# Designing a Minibinder Against a YlxR Domain Protein

The target was a YlxR domain-containing protein from Microbacteriaceae. Its binding site was an arginine-rich surface assembled from helix, strand and loop residues, and the starting binder was a helical miniprotein of 78 residues.

Target sequence: MIAAGQHECQLVGRPRGECKMEPVRTCIGCRMRADRSSLLRVVARDSELVVDEMASLPGRGAWLHPTVACCEQALKRRAFGRALRVSSALDTQTLENRLNG

Starting binder sequence: QSFMQALLELLEEEPYADLVNAYFELFDRMMPIYDDSPAAQAADAAEWAALSPAQRARMEREYRRLRRRLQRIIRRRQ

Here is the predicted structure of the unmutated complex.
Amino acid sequence: MIAAGQHECQLVGRPRGECKMEPVRTCIGCRMRADRSSLLRVVARDSELVVDEMASLPGRGAWLHPTVACCEQALKRRAFGRALRVSSALDTQTLENRLNG
Amino acid sequence: QSFMQALLELLEEEPYADLVNAYFELFDRMMPIYDDSPAAQAADAAEWAALSPAQRARMEREYRRLRRRLQRIIRRRQ
């Protein structure tokens, strides 16, 4: 049921009959689904959390509302390391600078 | 106040931080919330499928146990 080897987003929440013209991703901070275009992509590179502005960098990524609140939620839970499959501490300065202005 | 928000508040308190982090480690393995690409989704599904039924059952039991314990802690504080 929960975590039965499937992503819950595939089971129920997709509107029937709608084309998948706008990809949807889950924000790693608030865990709400949102249009990909409204989210930032981040990837891990050399123990640094890098903002992938063009969503074009290869490898595993994570998606985040570009808000301090969502970033803080993900940081407090240490969610980026788990989502990106890295065991080392990640330098988050670049992401924080991007969100703080 | 949502359960998630209450967990984040508990995470900042020394006696609860380890318990909350243990819950999130199981939650993220059981319900991956990042959904970057079909390849990542397939890798997550393969990781789950590689576990034995006994391993999955053990993780599910521990997840439920931690969740109930945290729910009781949060309820007492409201």

All structures and binding effects described here were computed rather than measured.

In the starting model, helix 1 of the binder lay against target Arg31, Gln73, Lys76 and Arg77, and helix 2 met target Arg31, Arg77 and Arg82. The following loop touched target Thr26 and Ala83, while helix 3 formed salt bridges with target Arg60 and Arg85. In each round the best design so far, called the incumbent, was mutated, and the variant was compared with it.

## Round 1: Asp36→Ala

The Asp36→Ala variant was set against the incumbent, and its predicted binding was indistinguishable. Asp36, in the binder loop, had only grazed target Arg25, Arg41 and Trp63. The variant adopted a different pose, in which alanine grazed target Arg31. Neither side chain appeared to contribute much, and the starting design remained the incumbent.

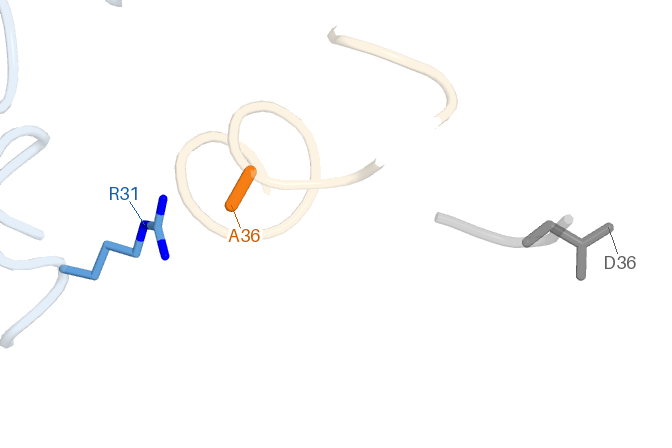
Asp36→Ala near target Arg31, with the old binder laid onto the new pose, the old side chain in gray, the new one in orange and the target in blue. In every panel, a dashed line is a polar contact in that particular model; the discussion ignores those that don't recur across predictions.

## Round 2: Met4→Phe

For Met4→Phe, the prediction was better binding. Methionine, in binder helix 1, had rested against target Arg31, whereas phenylalanine reached target Arg77 as well. An aromatic ring offers a broad face to the flat, positively charged end of arginine, which may explain the gain.

Elsewhere, binder Asp28 gained a salt bridge to target Arg77 and binder Met31 a backbone hydrogen bond to target Arg31, while binder Tyr34 lost contact with target Ala83. Phe4 was carried forward.

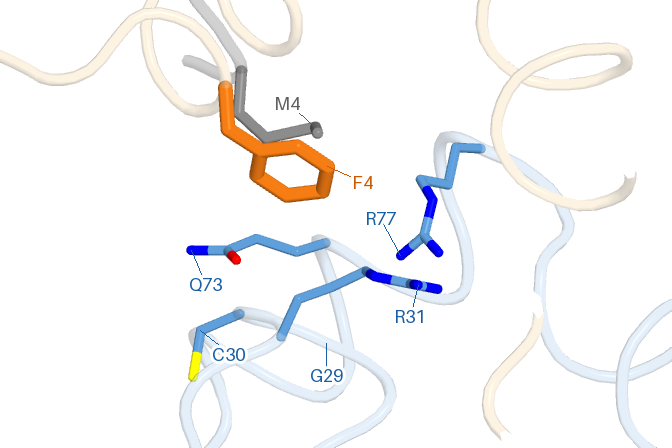
Met4→Phe among target Gly29, Cys30, Arg31, Gln73 and Arg77.

## Round 3: Leu11→Gln

The computed effect of Leu11→Gln on binding was detrimental. Leu11, in binder helix 1, had lain against target Lys76 and Arg77, and the variant could not be placed reliably on the target. Lysine and arginine carry their charges on long hydrocarbon stems, which probably suited a nonpolar leucine better than a polar amide. Leu11 was retained.

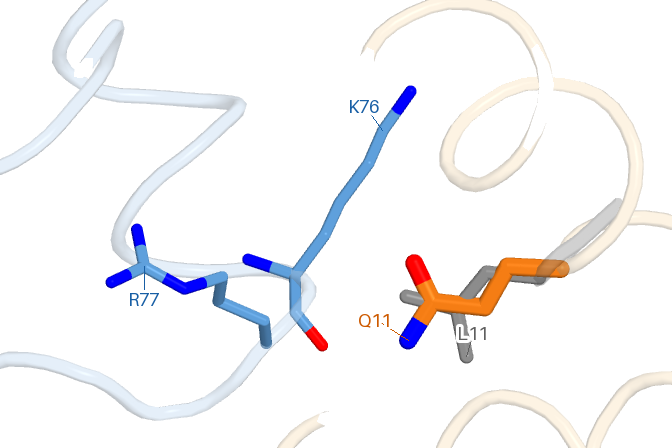
Leu11→Gln beside target Lys76 and Arg77, with the variant laid onto the earlier pose.

## Round 4: Leu11→Trp/Glu12→Leu

The sequence containing Leu11→Trp/Glu12→Leu was predicted to bind far more loosely. In the incumbent's helix 1, Leu11 contacted target Lys76 and Arg77, and Glu12 both lay against that lysine and paired with its charge. The variant had no dependable pose. Tryptophan may have been too bulky, and leucine could not form the salt bridge, but the effects could not be separated. Both mutations were discarded.

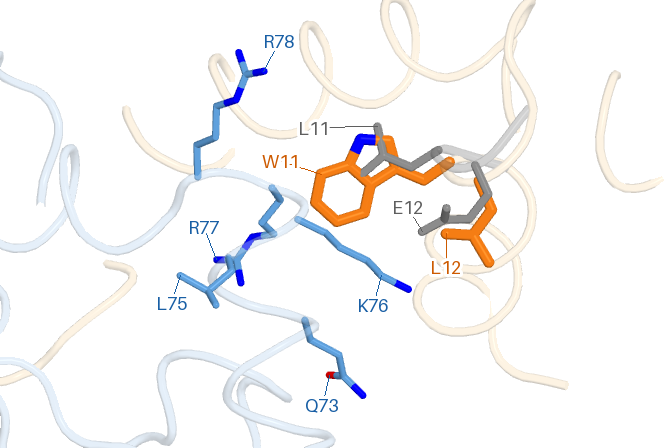
Leu11→Trp/Glu12→Leu near target Gln73, Lys76 and Arg77, superimposed on the earlier pose.

## Round 5: Phe24→Leu

Under Phe24→Leu, the interface was expected to become much weaker. Phe24, in binder helix 2, had pressed against target Arg77, and without it the binder's placement was uncertain. Because leucine is also hydrophobic, the result suggested that the size or aromatic face of the ring mattered. Phe24 stayed.

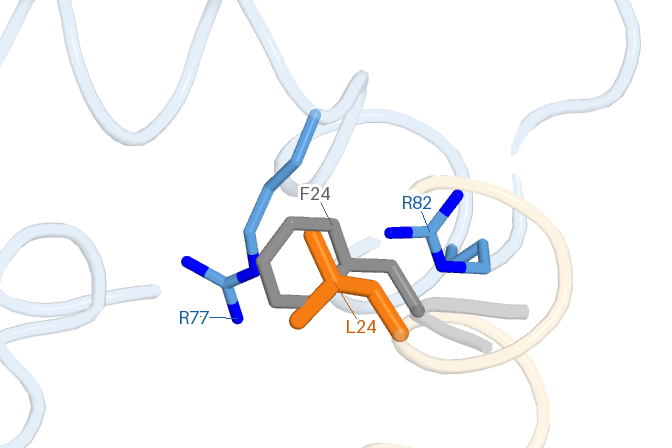
Phe24→Leu with target Arg77 and Arg82, shown in the earlier design's pose.

## Round 6: Glu25→Asn/Ile33→Phe

The Glu25→Asn/Ile33→Phe mutant looked like a step backward in the predictions. Binder Glu25, in helix 2, had only brushed target Arg82, while Ile33 in the binder loop had nestled against target Thr26, Ile28 and Arg31. No trustworthy pose showed what replaced these contacts. Either the loss of negative charge or a poorly fitting ring could have been responsible, and neither mutation was kept.

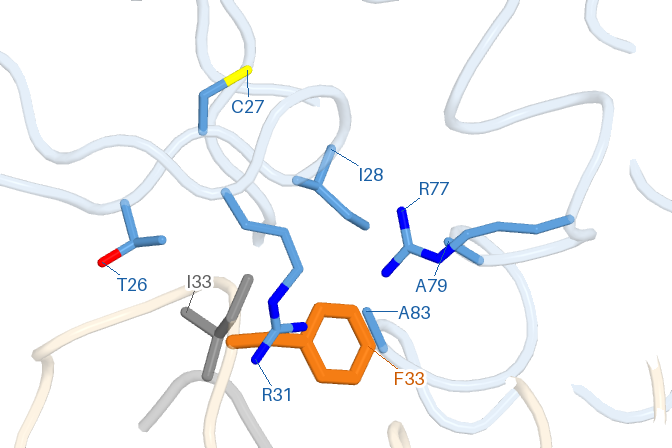
Ile33→Phe near target Thr26, Ile28 and Arg31, overlaid on the earlier pose.

## Round 7: Phe4→Lys

Set against the incumbent, the Phe4→Lys variant was far inferior in predicted binding. The helix 1 ring that had contacted target Arg31 and Arg77 was gone, and no reliable complex emerged. Lysine would bring a positive charge close to these arginines, so repulsion plausibly compounded the loss of packing. Phe4 was retained.

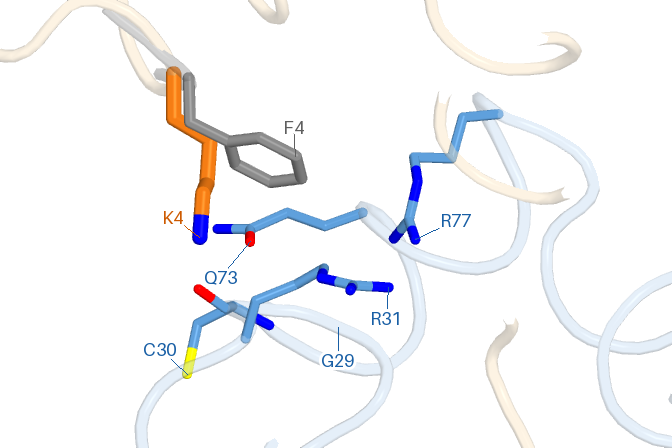
Phe4→Lys near target Arg31, Gln73 and Arg77, with the variant placed in the earlier pose.

## Round 8: Glu12→Met/Glu47→Phe

For Glu12→Met/Glu47→Phe, the computed verdict was far worse binding. Binder Glu12 in helix 1 had formed a salt bridge with target Lys76, and binder Glu47 in helix 3 had done the same with target Arg85. Uncharged replacements could preserve neither pairing, and the variant's pose was uncertain. The share of each mutation in the loss was unknown, and both were dropped.

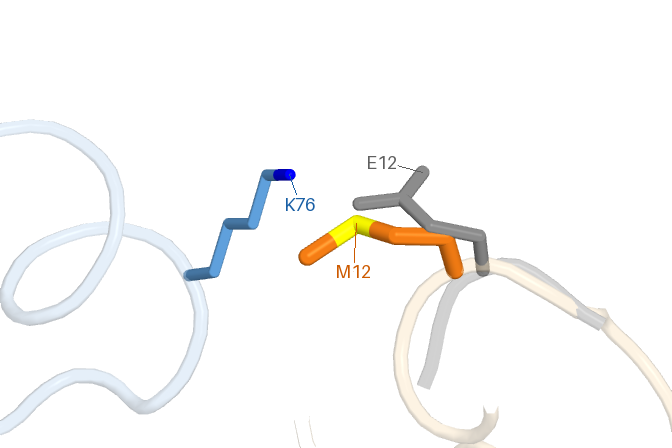
Glu12→Met beside target Lys76, superimposed on the earlier pose.

## Round 9: Glu47→Leu

The predicted effect of Glu47→Leu was strongly detrimental. Binder Glu47 had lain along target Arg85 while pairing with its charge, and the leucine variant found no convincing pose. Leucine could in principle supply packing but not the ion pair, so the charge was probably what mattered. Losing this glutamate might likewise have sufficed to explain round 8. The incumbent stood.

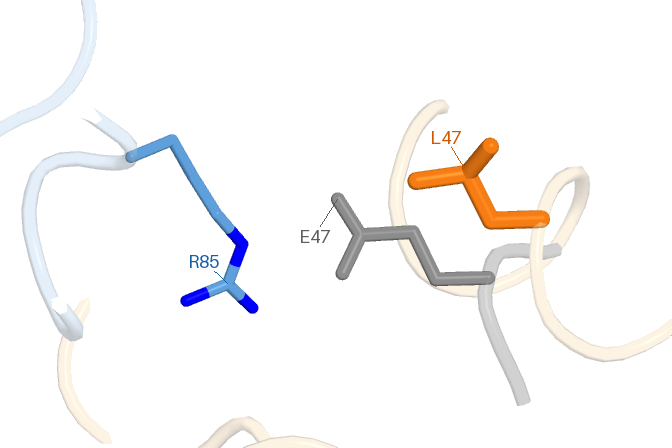
Glu47→Leu beside target Arg85.

## Round 10: Asp44→Glu

The sequence containing Asp44→Glu was modelled as binding more loosely. Asp44, in binder helix 3, had formed salt bridges with target Arg60 and Arg85, but the variant could not be positioned with confidence. Glutamate keeps the charge and adds a methylene group, which suggested that the shorter side chain held its carboxylate at a more suitable distance. Asp44 was kept.

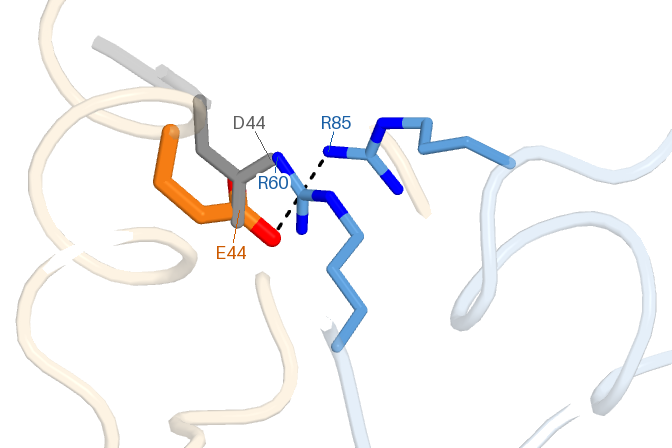
Asp44→Glu with target Arg60 and Arg85.

## Round 11: Ala43→Glu/Glu60→Met

Under Ala43→Glu/Glu60→Met, the interface was predicted to become much stronger. Ala43, in binder helix 3, had scarcely reached target Arg60, whereas glutamate formed a salt bridge with it. Binder position 60, in helix 4, made no lasting target contact before or after.

The binder loop also changed its contacts. Its Tyr34 settled against target Ile28 and Arg31 and hydrogen-bonded to target Arg77, while its Ile33 withdrew from target Ile28 and Arg31. Binder Met31 lost its backbone hydrogen bond to target Arg31. The new salt bridge was a plausible contributor, but neither mutation was tested alone, so the gain belonged to the pair. Both were carried forward.

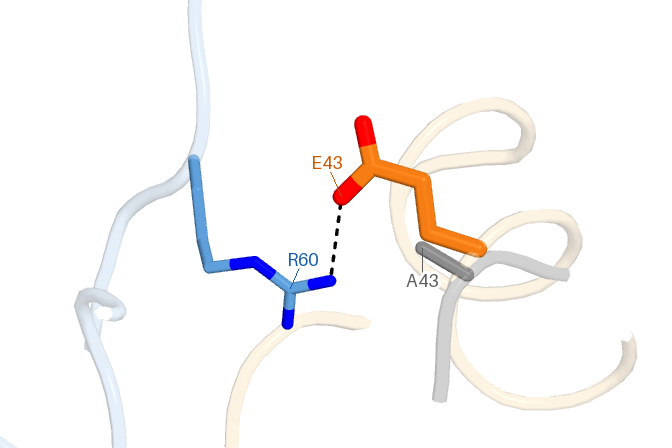
Ala43→Glu beside target Arg60.

## Round 12: Phe4→Leu

In the predictions, the Phe4→Leu mutant looked like a setback. Where the ring on binder helix 1 had lain against target Arg31 and Arg77, leucine made only glancing contact with the latter. As at binder position 24, hydrophobicity alone seemed unable to replace an aromatic face. The mutation was rejected.

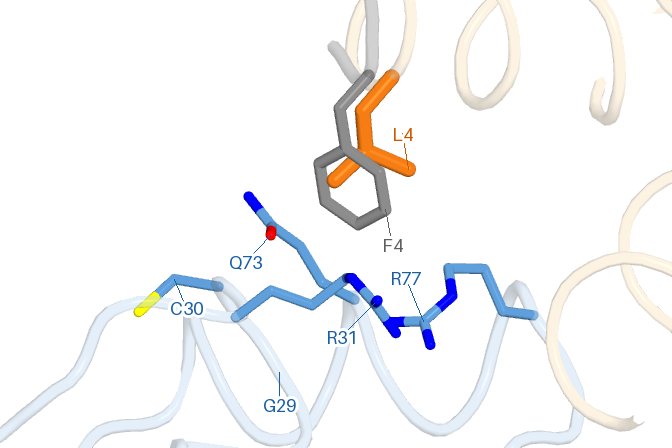
Phe4→Leu among target Gly29, Cys30, Arg31, Gln73 and Arg77.

## Round 13: Gln5→Glu/Leu8→Val

The Gln5→Glu/Leu8→Val variant was compared with the incumbent, and its computed binding was inferior. In binder helix 1, Gln5 had grazed target Gln73, and glutamate found no steady partner. Binder Leu8 had packed against target Gln73 and Arg77, but valine only brushed the former. The salt bridge from binder Asp28 to target Arg77 also disappeared. Valine's shorter reach may have loosened this region, although its effect was not isolated. Neither mutation was kept.

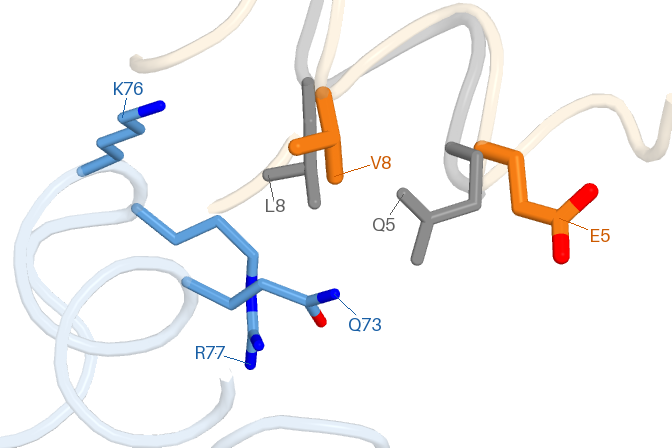
Gln5→Glu/Leu8→Val with target Gln73, Lys76 and Arg77.

## Round 14: Phe4→Ile

For Phe4→Ile, the prediction was worse binding. Isoleucine gave up the ring's contacts with target Arg31 and Arg77 and made no persistent ones of its own. Methionine, lysine, leucine and isoleucine had now all fallen short of phenylalanine at this helix 1 position, consistent with a preference for a flat aromatic surface. Phe4 remained.

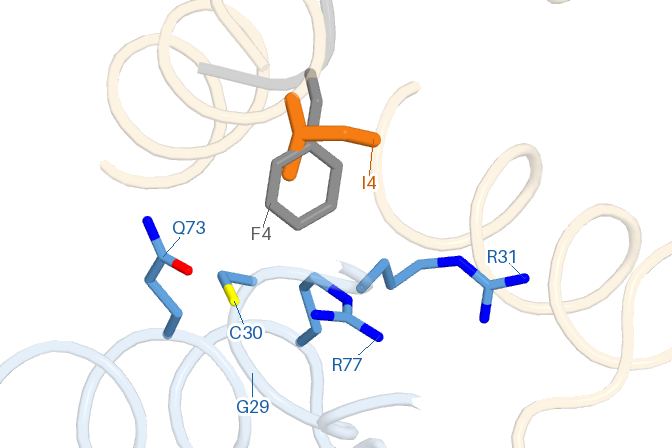
Phe4→Ile near target Arg31, Gln73 and Arg77.

## Round 15: Phe27→Asp/Ala40→Tyr

The modelled effect of Phe27→Asp/Ala40→Tyr on binding was neutral. In binder helix 2, position 27 exchanged packing against target Arg31 for a salt bridge with it. In binder helix 3, the backbone hydrogen bond from Ala40 to target Arg60 gave way to tyrosine packing against target Gly59 and Arg60. Each exchange may have been even, or a gain at one position may have offset a loss at the other. The incumbent was unchanged.

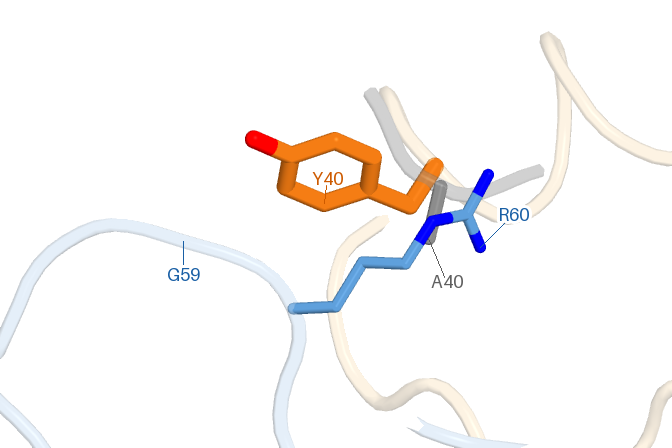
Ala40→Tyr beside target Gly59 and Arg60.

## Round 16: Ala40→Ile

The sequence containing Ala40→Ile was expected to bind more loosely. Like tyrosine, isoleucine rested against target Gly59 and Arg60 in place of the backbone hydrogen bond. Binder Asp35 also lost its contact with target Arg60. The branched side chain may have hindered close approach to this target loop; whether tyrosine carried a similar cost was unknown, since it had not been tested alone. Ala40 stayed.

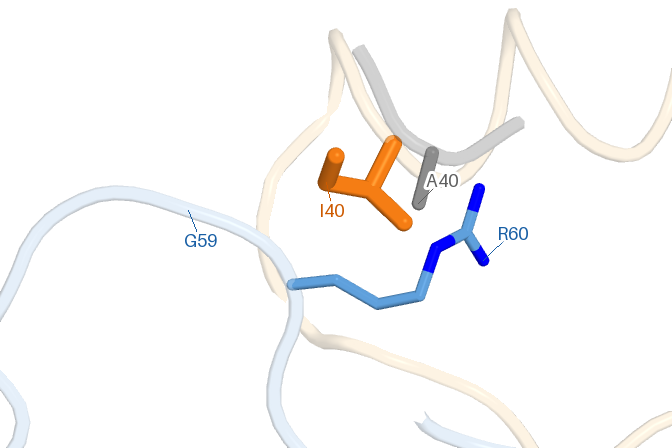
Ala40→Ile beside target Gly59 and Arg60.

## Round 17: Phe27→Met

Under Phe27→Met, the interface was predicted to become stronger. Both side chains reached from binder helix 2 to lie against target Arg31, so the contacts did not explain the gain. Flexible methionine may simply have fitted the arginine more closely. Met27 was carried forward.

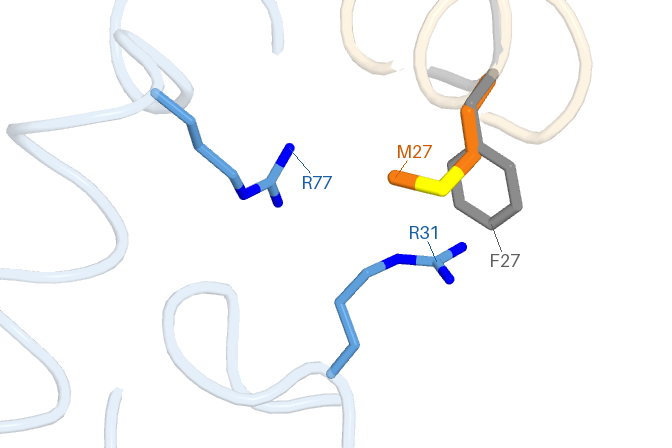
Phe27→Met with target Arg31 and Arg77.

## The final design

The best design combined Met4→Phe/Phe27→Met/Ala43→Glu/Glu60→Met. It was predicted to bind far better than the starting design, and its interface was modelled with confidence.

Final binder sequence: QSFFQALLELLEEEPYADLVNAYFELMDRMMPIYDDSPAAQAEDAAEWAALSPAQRARMMREYRRLRRRLQRIIRRRQ

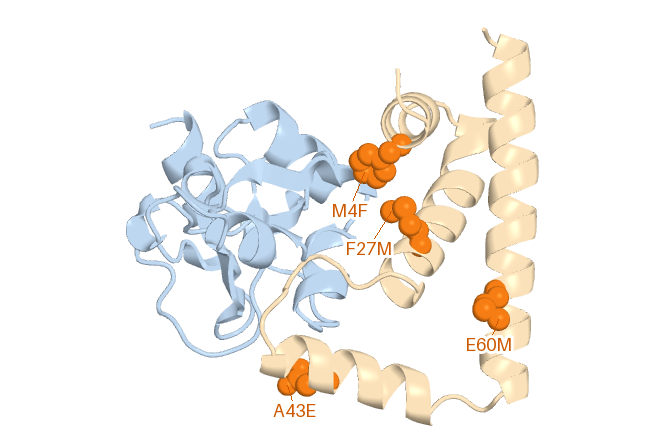
The final complex, with the target in pale blue, the binder in pale orange and the side chains that differ from the start as orange spheres.

## What the target wants from a binder

The predictions favored a binder that met the target's basic side chains with both packing and complementary charge. For packing, they preferred aromatic rings at binder position 4, against target Arg31 and Arg77, and at binder position 24, against target Arg77. Rings were not best everywhere, since methionine outperformed phenylalanine at binder position 27. Binder Leu8 and Leu11 covered target Gln73, Lys76 and Arg77, while Ile33 and Tyr34 in the binder loop lay over the patch around target Thr26, with the tyrosine also hydrogen-bonding to target Arg31 and Arg77.

For charge, the favored design presented Glu43, Asp44 and Glu47 on helix 3 to target Arg60 and Arg85. Binder Glu12 paired with target Lys76, and binder Asp28 with target Arg77 and Arg82. Binder Asp36 paired with target Arg33 in the final model, although it had seemed dispensable at the start.

Among single mutations to the binder, the predictions argued against aliphatic or positively charged replacements for Phe4, leucine for Phe24 or Glu47, a polar amide for Leu11, a longer acid for Asp44 and isoleucine for Ala40. They favored side chains matched to each position in length and shape as well as in charge or hydrophobicity.